Client: The target is methylmalonyl-CoA mutase from Alphaproteobacteria.

Target sequence: MRQDEGLTRSVTRVLLVQLGNPVGDEIAQVVARSLRDLGVDVVYGGLQDSLQDIVQAAMQEDVDVVGVQLDSGNALDVSEKIGGQLSGIKVVQLAPNMTVEEAVTVIKEAGA

Starting minibinder: SKYEEAFDRIVKELGFDLEDFEDLKERMMKRVEAGMPDKEYYFESAKNKNSEELSKAVLAEFKRLRAQ

In silico complex, binder last:
Amino acid sequence: MRQDEGLTRSVTRVLLVQLGNPVGDEIAQVVARSLRDLGVDVVYGGLQDSLQDIVQAAMQEDVDVVGVQLDSGNALDVSEKIGGQLSGIKVVQLAPNMTVEEAVTVIKEAGA
Amino acid sequence: SKYEEAFDRIVKELGFDLEDFEDLKERMMKRVEAGMPDKEYYFESAKNKNSEELSKAVLAEFKRLRAQ
């Protein structure tokens, strides 16, 4: 057997984006590069204007996981707002105080 | 298309191999088909660390081509 082809297209694909003010977005770039170094395909979408733009990007790029960084102090629950529109795609919100290692772990676990 | 030709040209100009960027090319051509050739996404690939540099250069050229 073999398997698989759709089965063994085995590289997790992640959309990494920020919503809001980009101040402090350097962690997202470091996370993207760390994920790549660990064998994850990353679409680094950077700053997005709205939740709807994030939904469009996730569907268009056919990702497994969406990682979203918000401004410090933003209480928006992204999974609550858009999770129903992204069936089959896991949504991960990157907390303002996460380390790079924590963010990488959460994203990788979401894609497992 | 002019976007596909531009992609291939820039890969060559940067000294990269097209074979290393087949997935990135497919994804960027899907954006062209969707009417968004210059949507600013930067790509990172497990197989090729040059994806970010290439995608930035290609997006700048797609933006120029769309403005014509």
């Amino acid at each position: 057997m073999r398997q698989d082809e759709g089965l063994t297209r085995s590289v997790t694909r992640v959309l990494l984006v920020q919503l809001g003010n980009p101040v402090g977005d350097e962690i997202a770039q470091v996370v993207a590069r760390s994920l790549r170094d660990l064998g994850v395909d990353v679409v680094y979408g950077g700053l997005q204007d709205s939740l709807q733009d994030i939904v469009q990007a996730a569907m268009q790029e056919d990702v497994d996981v969406v990682g979203v960084q918000l401004d410090s102090g933003n209480a928006l629950d992204v999974s609550e707002k858009i999770g129903g529109q992204l069936s089959g795609i896991k949504v991960v919100q990157l907390a303002p105080n996460m380390t790079v290692e924590e963010a990488v772990t959460v994203i990788k676990e979401a894609g497992a | 298309s002019k976007y596909e030709e531009a992609f291939d040209r820039i890969v060559k100009e940067l000294g990269f191999d097209l074979e290393d960027f087949e997935d990135l090319k497919e994804r960027m051509m899907k954006r062209v088909e969707a009417g968004m050739p210059d949507k600013e996404y930067y790509f990172e690939s497990a197989k090729n660390k040059n994806s970010e540099e290439l995608s930035k250069a290609v997006l700048a050229e797609f933006k120029r081509l769309r403005a014509q």

Consultant: All structures and binding outcomes here are computed predictions, with no experiment behind them.

Client: What does Glu44→Asp do in the binder?

Consultant: It is predicted to bind more weakly. Glu44, on the binder's strand, packs against target Arg36, forms a salt bridge with it, and pairs its backbone with target Val42. Aspartate keeps the charge but may be too short to do the same job. That is an inference, since the variant has no reliable bound structure.

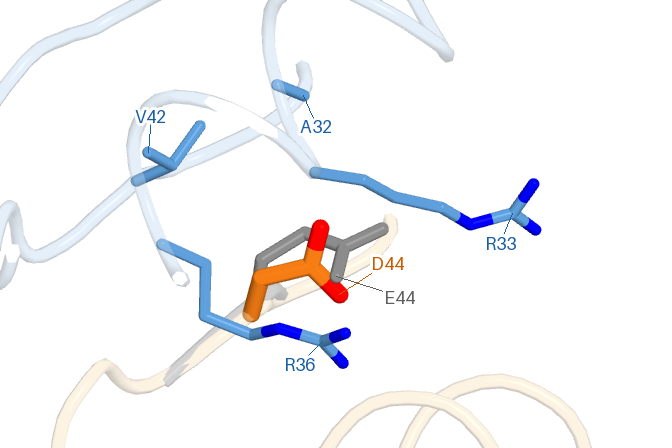
Glu44→Asp near target Ala32, Arg33, Arg36 and Val42, with the old side chain gray, the new one orange and target residues blue. In every panel, a dashed line is a polar contact in that particular model; the text counts only contacts that most of the models share.

Client: What about Lys30→Tyr, Arg31→Ser, Tyr41→His and Ala46→Arg together?

Consultant: Predicted affinity falls, and the binder's placement becomes uncertain. In the parent sequence, Lys30 only grazes target Gln60, but Arg31 forms a salt bridge with target Glu61, which serine cannot make. In the binder's loops, Tyr41 lies against target Val43, Gly45, Ala57 and Glu61, and Ala46 against target Gly39. The blame cannot be assigned to any one replacement.

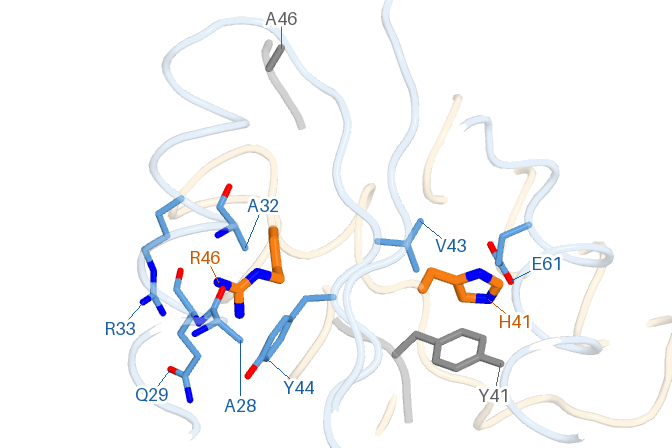
Tyr41→His and Ala46→Arg overlaid on the parent's pose, with target residues including Arg33, Val43, Tyr44 and Glu61.

Client: And Ala46→Gln alone?

Consultant: Weaker binding is predicted, with no dependable pose. Alanine's methyl group rests against the target loop at Gly39, where a longer, polar side chain may be hard to accommodate.

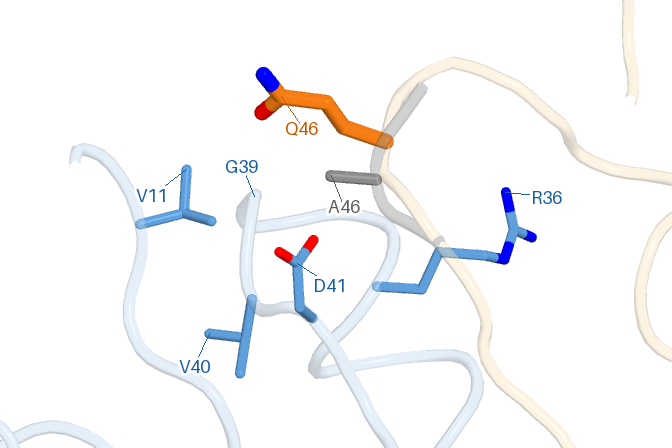
Ala46→Gln beside target Val11, Arg36, Gly39 and Asp41.

Client: How do Tyr42→Arg, Glu44→Arg and Glu52→Ile fare?

Consultant: This variant is predicted to bind more weakly, and its position is unresolved. Binder Tyr42 normally packs on target Tyr44 and pairs with its backbone, while binder Glu44 and Glu52 form salt bridges with target Arg36 and Arg33, respectively. Removing those acids and adding arginines plausibly makes the binder too positive for that target helix.

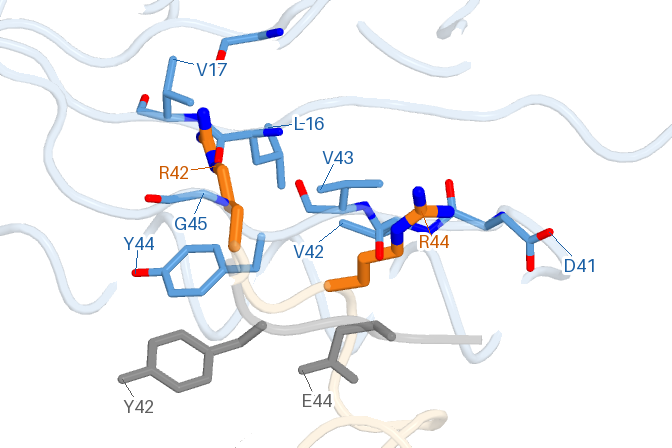
Glu44→Arg and Tyr42→Arg overlaid on the parent's pose, near target Asp41, Val42, Val43 and Tyr44.

Client: What happens with Lys39→His, Ser45→Tyr and Glu52→Gln?

Consultant: Predicted affinity drops, again without a trustworthy complex. Binder Lys39 only brushes target Gln48, and binder Ser45 is at the fringe of target Arg36 and Asp41. Glutamine at 52 gives up the charge that pairs with target Arg33, though the bulky new tyrosine could also be responsible.

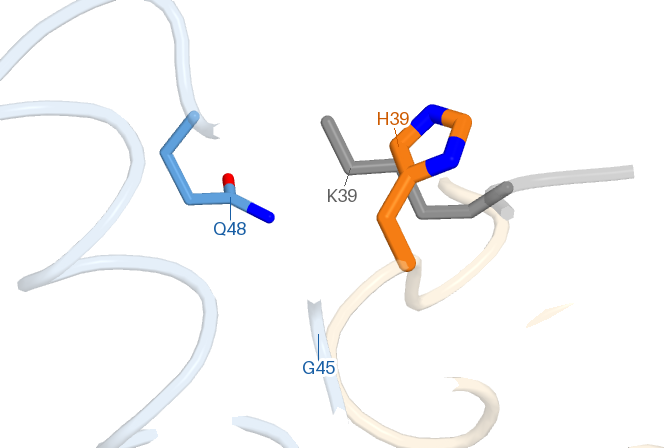
Lys39→His overlaid on the parent's pose, near target Gly45 and Gln48.

Client: What does Glu44→Lys give?

Consultant: A binder predicted to hold more weakly, with no well-defined pose. A positive side chain replaces the salt-bridge partner of target Arg36, so repulsion is a likely cause.

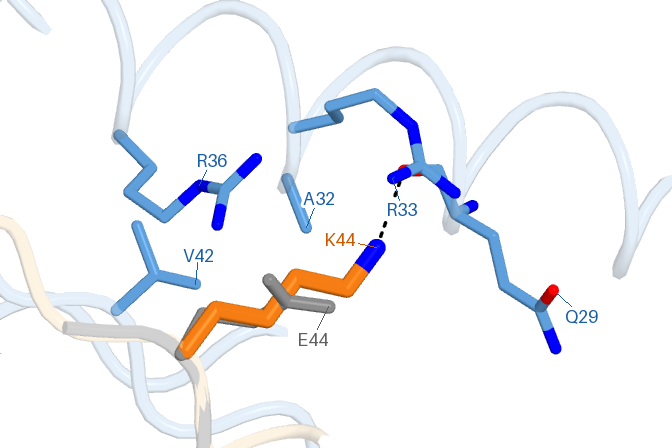
Glu44→Lys facing target Gln29, Ala32, Arg33 and Arg36.

Client: And Glu44→Tyr?

Consultant: Predicted affinity rises sharply, and this becomes the parent sequence. The salt bridge goes, but the backbone pairing with target Val42 stays. The ring packs against target Ala32, Arg33, Arg36, Val42 and the target's own Tyr44, and the side chain hydrogen-bonds to target Gln29. Binder Tyr42 and Lys56 also reach Gln29, and binder Glu52 now packs on Arg33.

Arginine has a hydrocarbon stem and a flat tip, both good surfaces for an aromatic ring. Filling this site between the target's helix and strand seems to be worth more than pairing its charge.

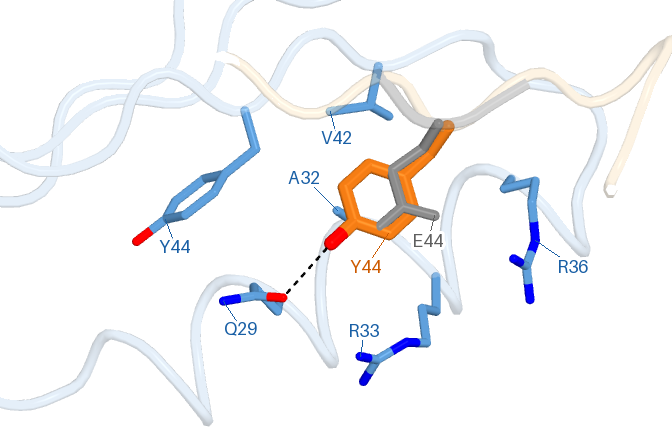
Glu44→Tyr among target Gln29, Ala32, Arg33, Arg36, Val42 and Tyr44.

Client: What comes of Glu22→Ala, Met36→Gln and Phe43→Tyr?

Consultant: The variant is predicted to bind more tightly, so all three are carried forward. Binder positions 22 and 36 make no lasting contact before or after. On the strand, Tyr43 keeps phenylalanine's packing on target Val43 and adds packing and a hydrogen bond with target Glu61, a natural partner for a hydroxyl. Binder Arg31 also regains its salt bridge to Glu61. Tyrosine is the likeliest contributor, but its effect is not isolated.

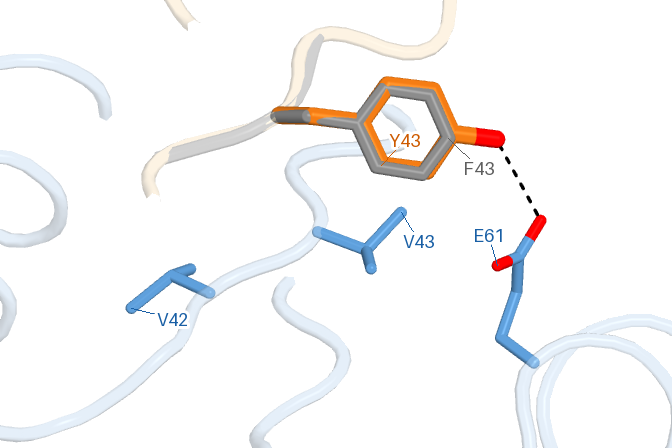
Phe43→Tyr beside target Val42, Val43 and Glu61.

Client: What about Glu4→Ala?

Consultant: Predicted affinity is essentially unchanged, and the parent sequence stays. Position 4 lies in the binder's first helix, where neither side chain engages the target.

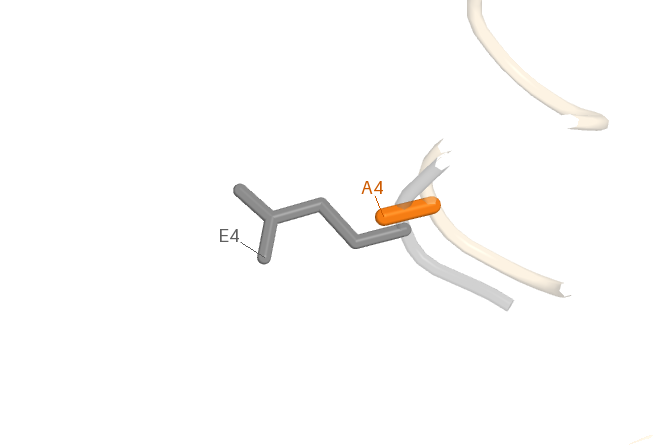
Glu4→Ala, with no target residue near enough to draw.

Client: How does Ala46→Ile do?

Consultant: It is predicted to bind more weakly. Isoleucine keeps alanine's contact with target Gly39 and its backbone hydrogen bond to target Asp41, and adds packing on target Val11, Arg36 and Val40. Those extra contacts do not explain a loss. As with glutamine, a larger side chain may strain the fit of this loop.

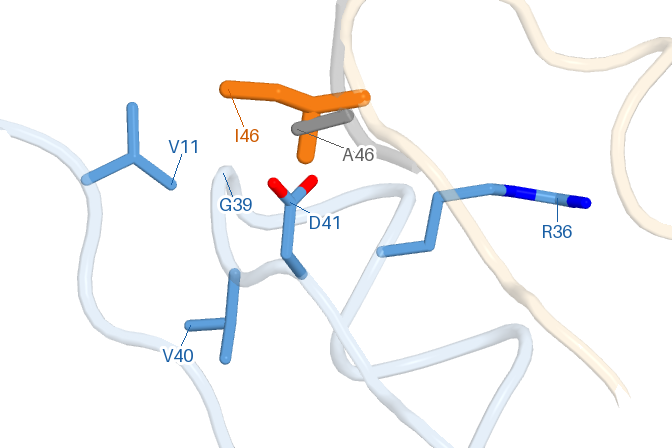
Ala46→Ile among target Val11, Arg36, Gly39, Val40 and Asp41.

Client: And Leu14→Lys, Met29→Asp and Tyr44→Phe?

Consultant: Predicted affinity falls. Phe44 keeps the ring's packing and the backbone pairing, but only touches target Gln29, where tyrosine forms a hydrogen bond. Binder Arg27 gains a hydrogen bond to the backbone of target Glu61. Positions 14 and 29 stay off the interface, yet charges in place of hydrophobic residues could unsettle the binder's helices, so the missing hydroxyl need not be the cause.

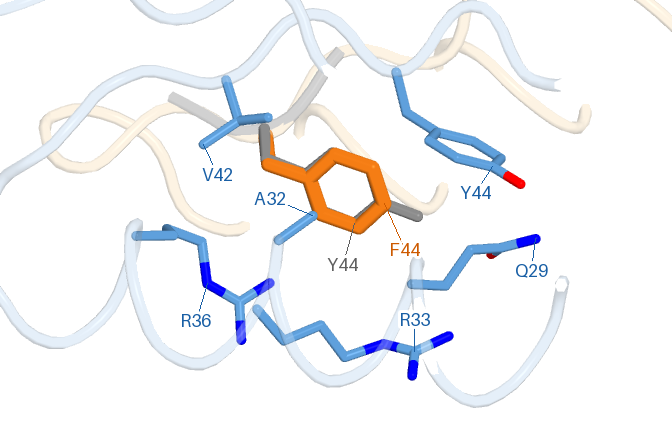
Tyr44→Phe among target Gln29, Ala32, Arg33, Arg36 and Val42.

Client: What is the result of Asp23→Glu, Arg27→Lys, Tyr42→Phe and Lys56→Tyr?

Consultant: Binding is predicted to weaken. Glu23 preserves the salt bridge to target Arg13, and Lys27 the one to target Glu61, but Lys27 no longer packs on Arg13. Tyr56 keeps a hydrogen bond to target Gln29 and removes a positive charge near target Arg33. However, Phe42 loses touch with Gln29, and binder Tyr44 loses its hydrogen bond there. These small losses may add up.

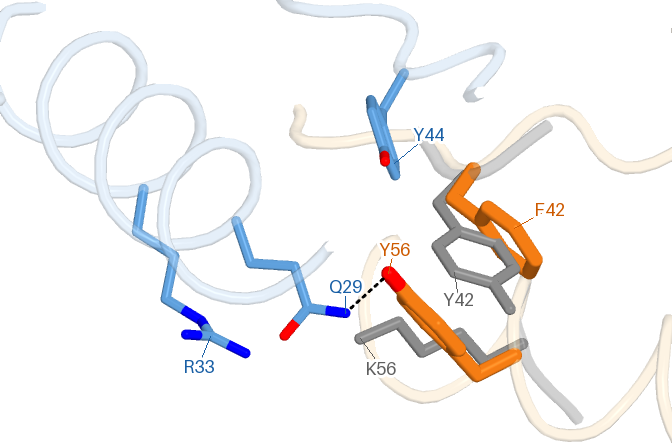
Tyr42→Phe and Lys56→Tyr near target Gln29, Arg33 and Tyr44.

Client: What about Lys39→Gln, Ser45→Ala and Ala46→Gly?

Consultant: Predicted affinity falls steeply. Gln39 gives up faint contacts with target Gln48 and Asp49, while Ala45 stays as peripheral as serine. Gly46 keeps the backbone bond to target Asp41 but has no methyl to lay on target Gly39. Binder Tyr42 also loses its packing on target Gln29, and binder Tyr44 on target Val42. Glycine's flexibility might loosen the adjoining strand, although the other replacements could contribute.

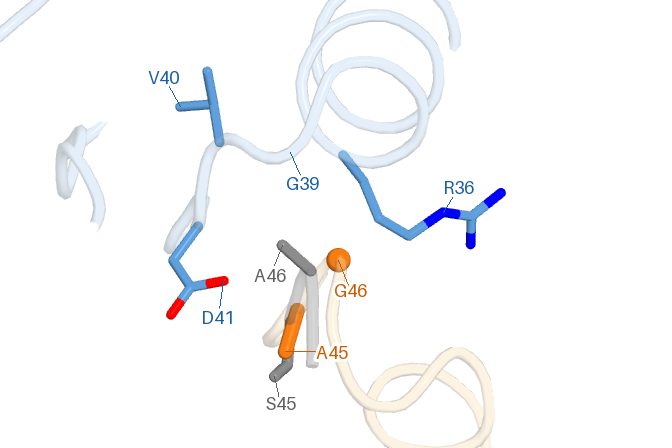
Ala46→Gly and Ser45→Ala near target Arg36, Gly39, Val40 and Asp41.

Client: How do Asp23→Ala, Arg27→Met and Glu40→Tyr turn out?

Consultant: The prediction is weaker binding. The binder's second helix loses its salt bridges from Asp23 to target Arg13 and from Arg27 to target Glu61. Tyr40, like the glutamate, only skims target Tyr44 and Gly45. Binder Tyr41 gains packing on Glu61 as Tyr43 loses it, and binder Lys49 settles on target Arg36, apparently too little to make up for the lost charge pairs.

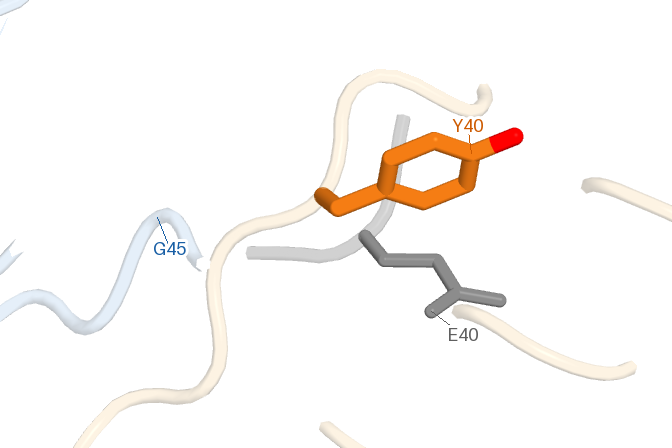
Glu40→Tyr near target Gly45.

Client: And Lys39→Glu, Tyr44→Glu and Ser45→Thr?

Consultant: This variant is predicted to bind far more weakly, with no credible pose. Binder positions 39 and 45 make only glancing contacts in the parent sequence. Restoring Glu44 removes the ring from target Ala32, Arg33 and Arg36, reversing a replacement that gives a large predicted gain by itself, so it is the probable main cause.

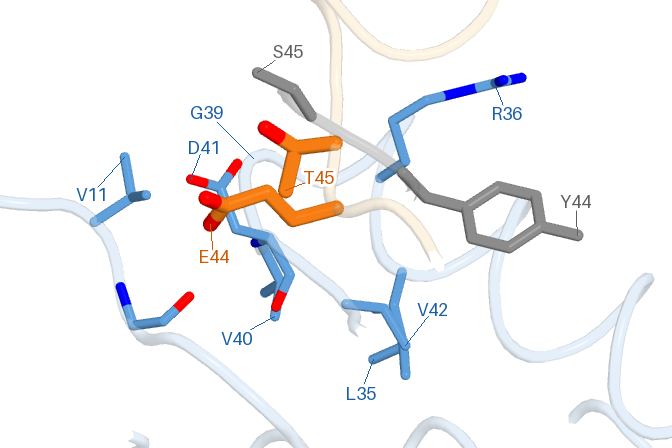
Tyr44→Glu and Ser45→Thr overlaid on the parent's pose, near target Arg36, Gly39, Asp41 and Val42.

Client: What do Phe16→Leu, Tyr41→Met, Leu59→Asn and Arg66→Tyr do?

Consultant: Predicted affinity rises, making this the parent sequence. Of these positions, only 41 touches the target. Methionine keeps tyrosine's packing on target Val43 and Gly45, but drops the contact with target Ala57 and a hydrogen bond to target Gln48. Binder Ala46 gains packing on target Arg36, while binder Tyr42, Tyr44 and Lys56 lose their interactions with target Gln29. The contacts do not readily explain the gain, but they suggest that Gln29 is a dispensable partner.

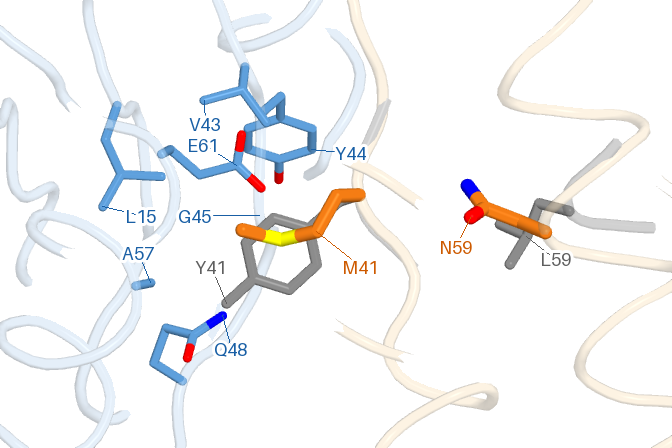
Tyr41→Met and Leu59→Asn, with target residues including Val43, Gly45, Gln48 and Ala57.

Client: What about Tyr44→Met?

Consultant: It is predicted to bind more weakly. Methionine keeps the backbone pairing and the contacts with target Ala32 and Arg36, and reaches target Tyr44, but loses the packing on target Arg33 and Val42. A flexible hydrophobic chain seems to fill this site less well than a flat ring.

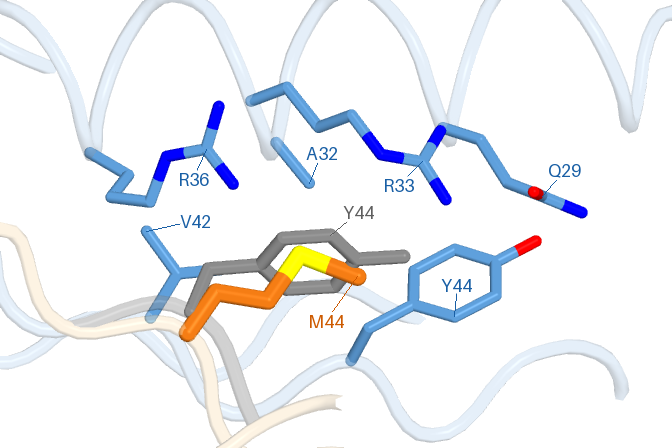
Tyr44→Met among target Ala32, Arg33, Arg36, Val42 and Tyr44.

Client: Which design is best overall?

Consultant: The one carrying Phe16→Leu, Glu22→Ala, Met36→Gln, Tyr41→Met, Phe43→Tyr, Glu44→Tyr, Leu59→Asn and Arg66→Tyr. It is predicted to bind far more tightly than the starting design, and its interface is modelled with confidence.

Final sequence: SKYEEAFDRIVKELGLDLEDFADLKERMMKRVEAGQPDKEMYYYSAKNKNSEELSKAVNAEFKRLYAQ

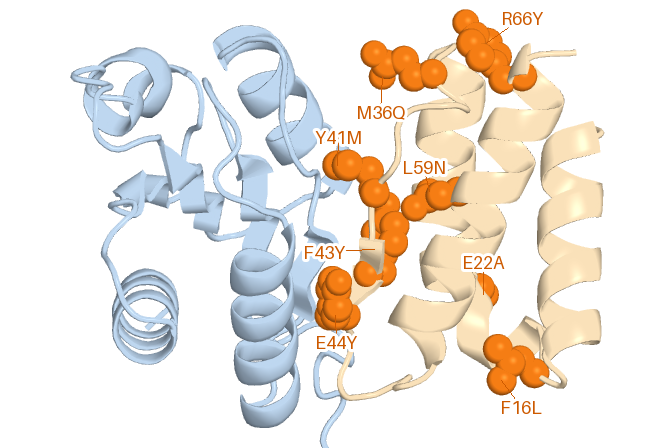
The final complex, with the target pale blue, the binder pale orange and side chains that differ from the start as orange spheres.

Client: So what does this target want from a binder?

Consultant: The predictions favor a strand that pairs with the target's own, binder Tyr42 with target Tyr44 and binder Tyr44 with target Val42. The clearest preference is for tyrosine at binder position 44, lying against target Ala32, Arg33, Arg36 and Val42. Alanine suits position 46, beside target Gly39 and Arg36.

With less certainty, since these positions change only in combination, they favor Met41 and Tyr43 over target Val43, with Tyr43 hydrogen-bonding to target Glu61. Complementary charges flank the strand: binder Arg27 and Arg31 for target Glu61, and binder Glu52 for target Arg33 and Arg36.

The predictions argue against charged residues or methionine at 44, larger side chains and possibly glycine at 46, and probably against removing the flanking salt bridges. Added contacts alone do not ensure tighter predicted binding.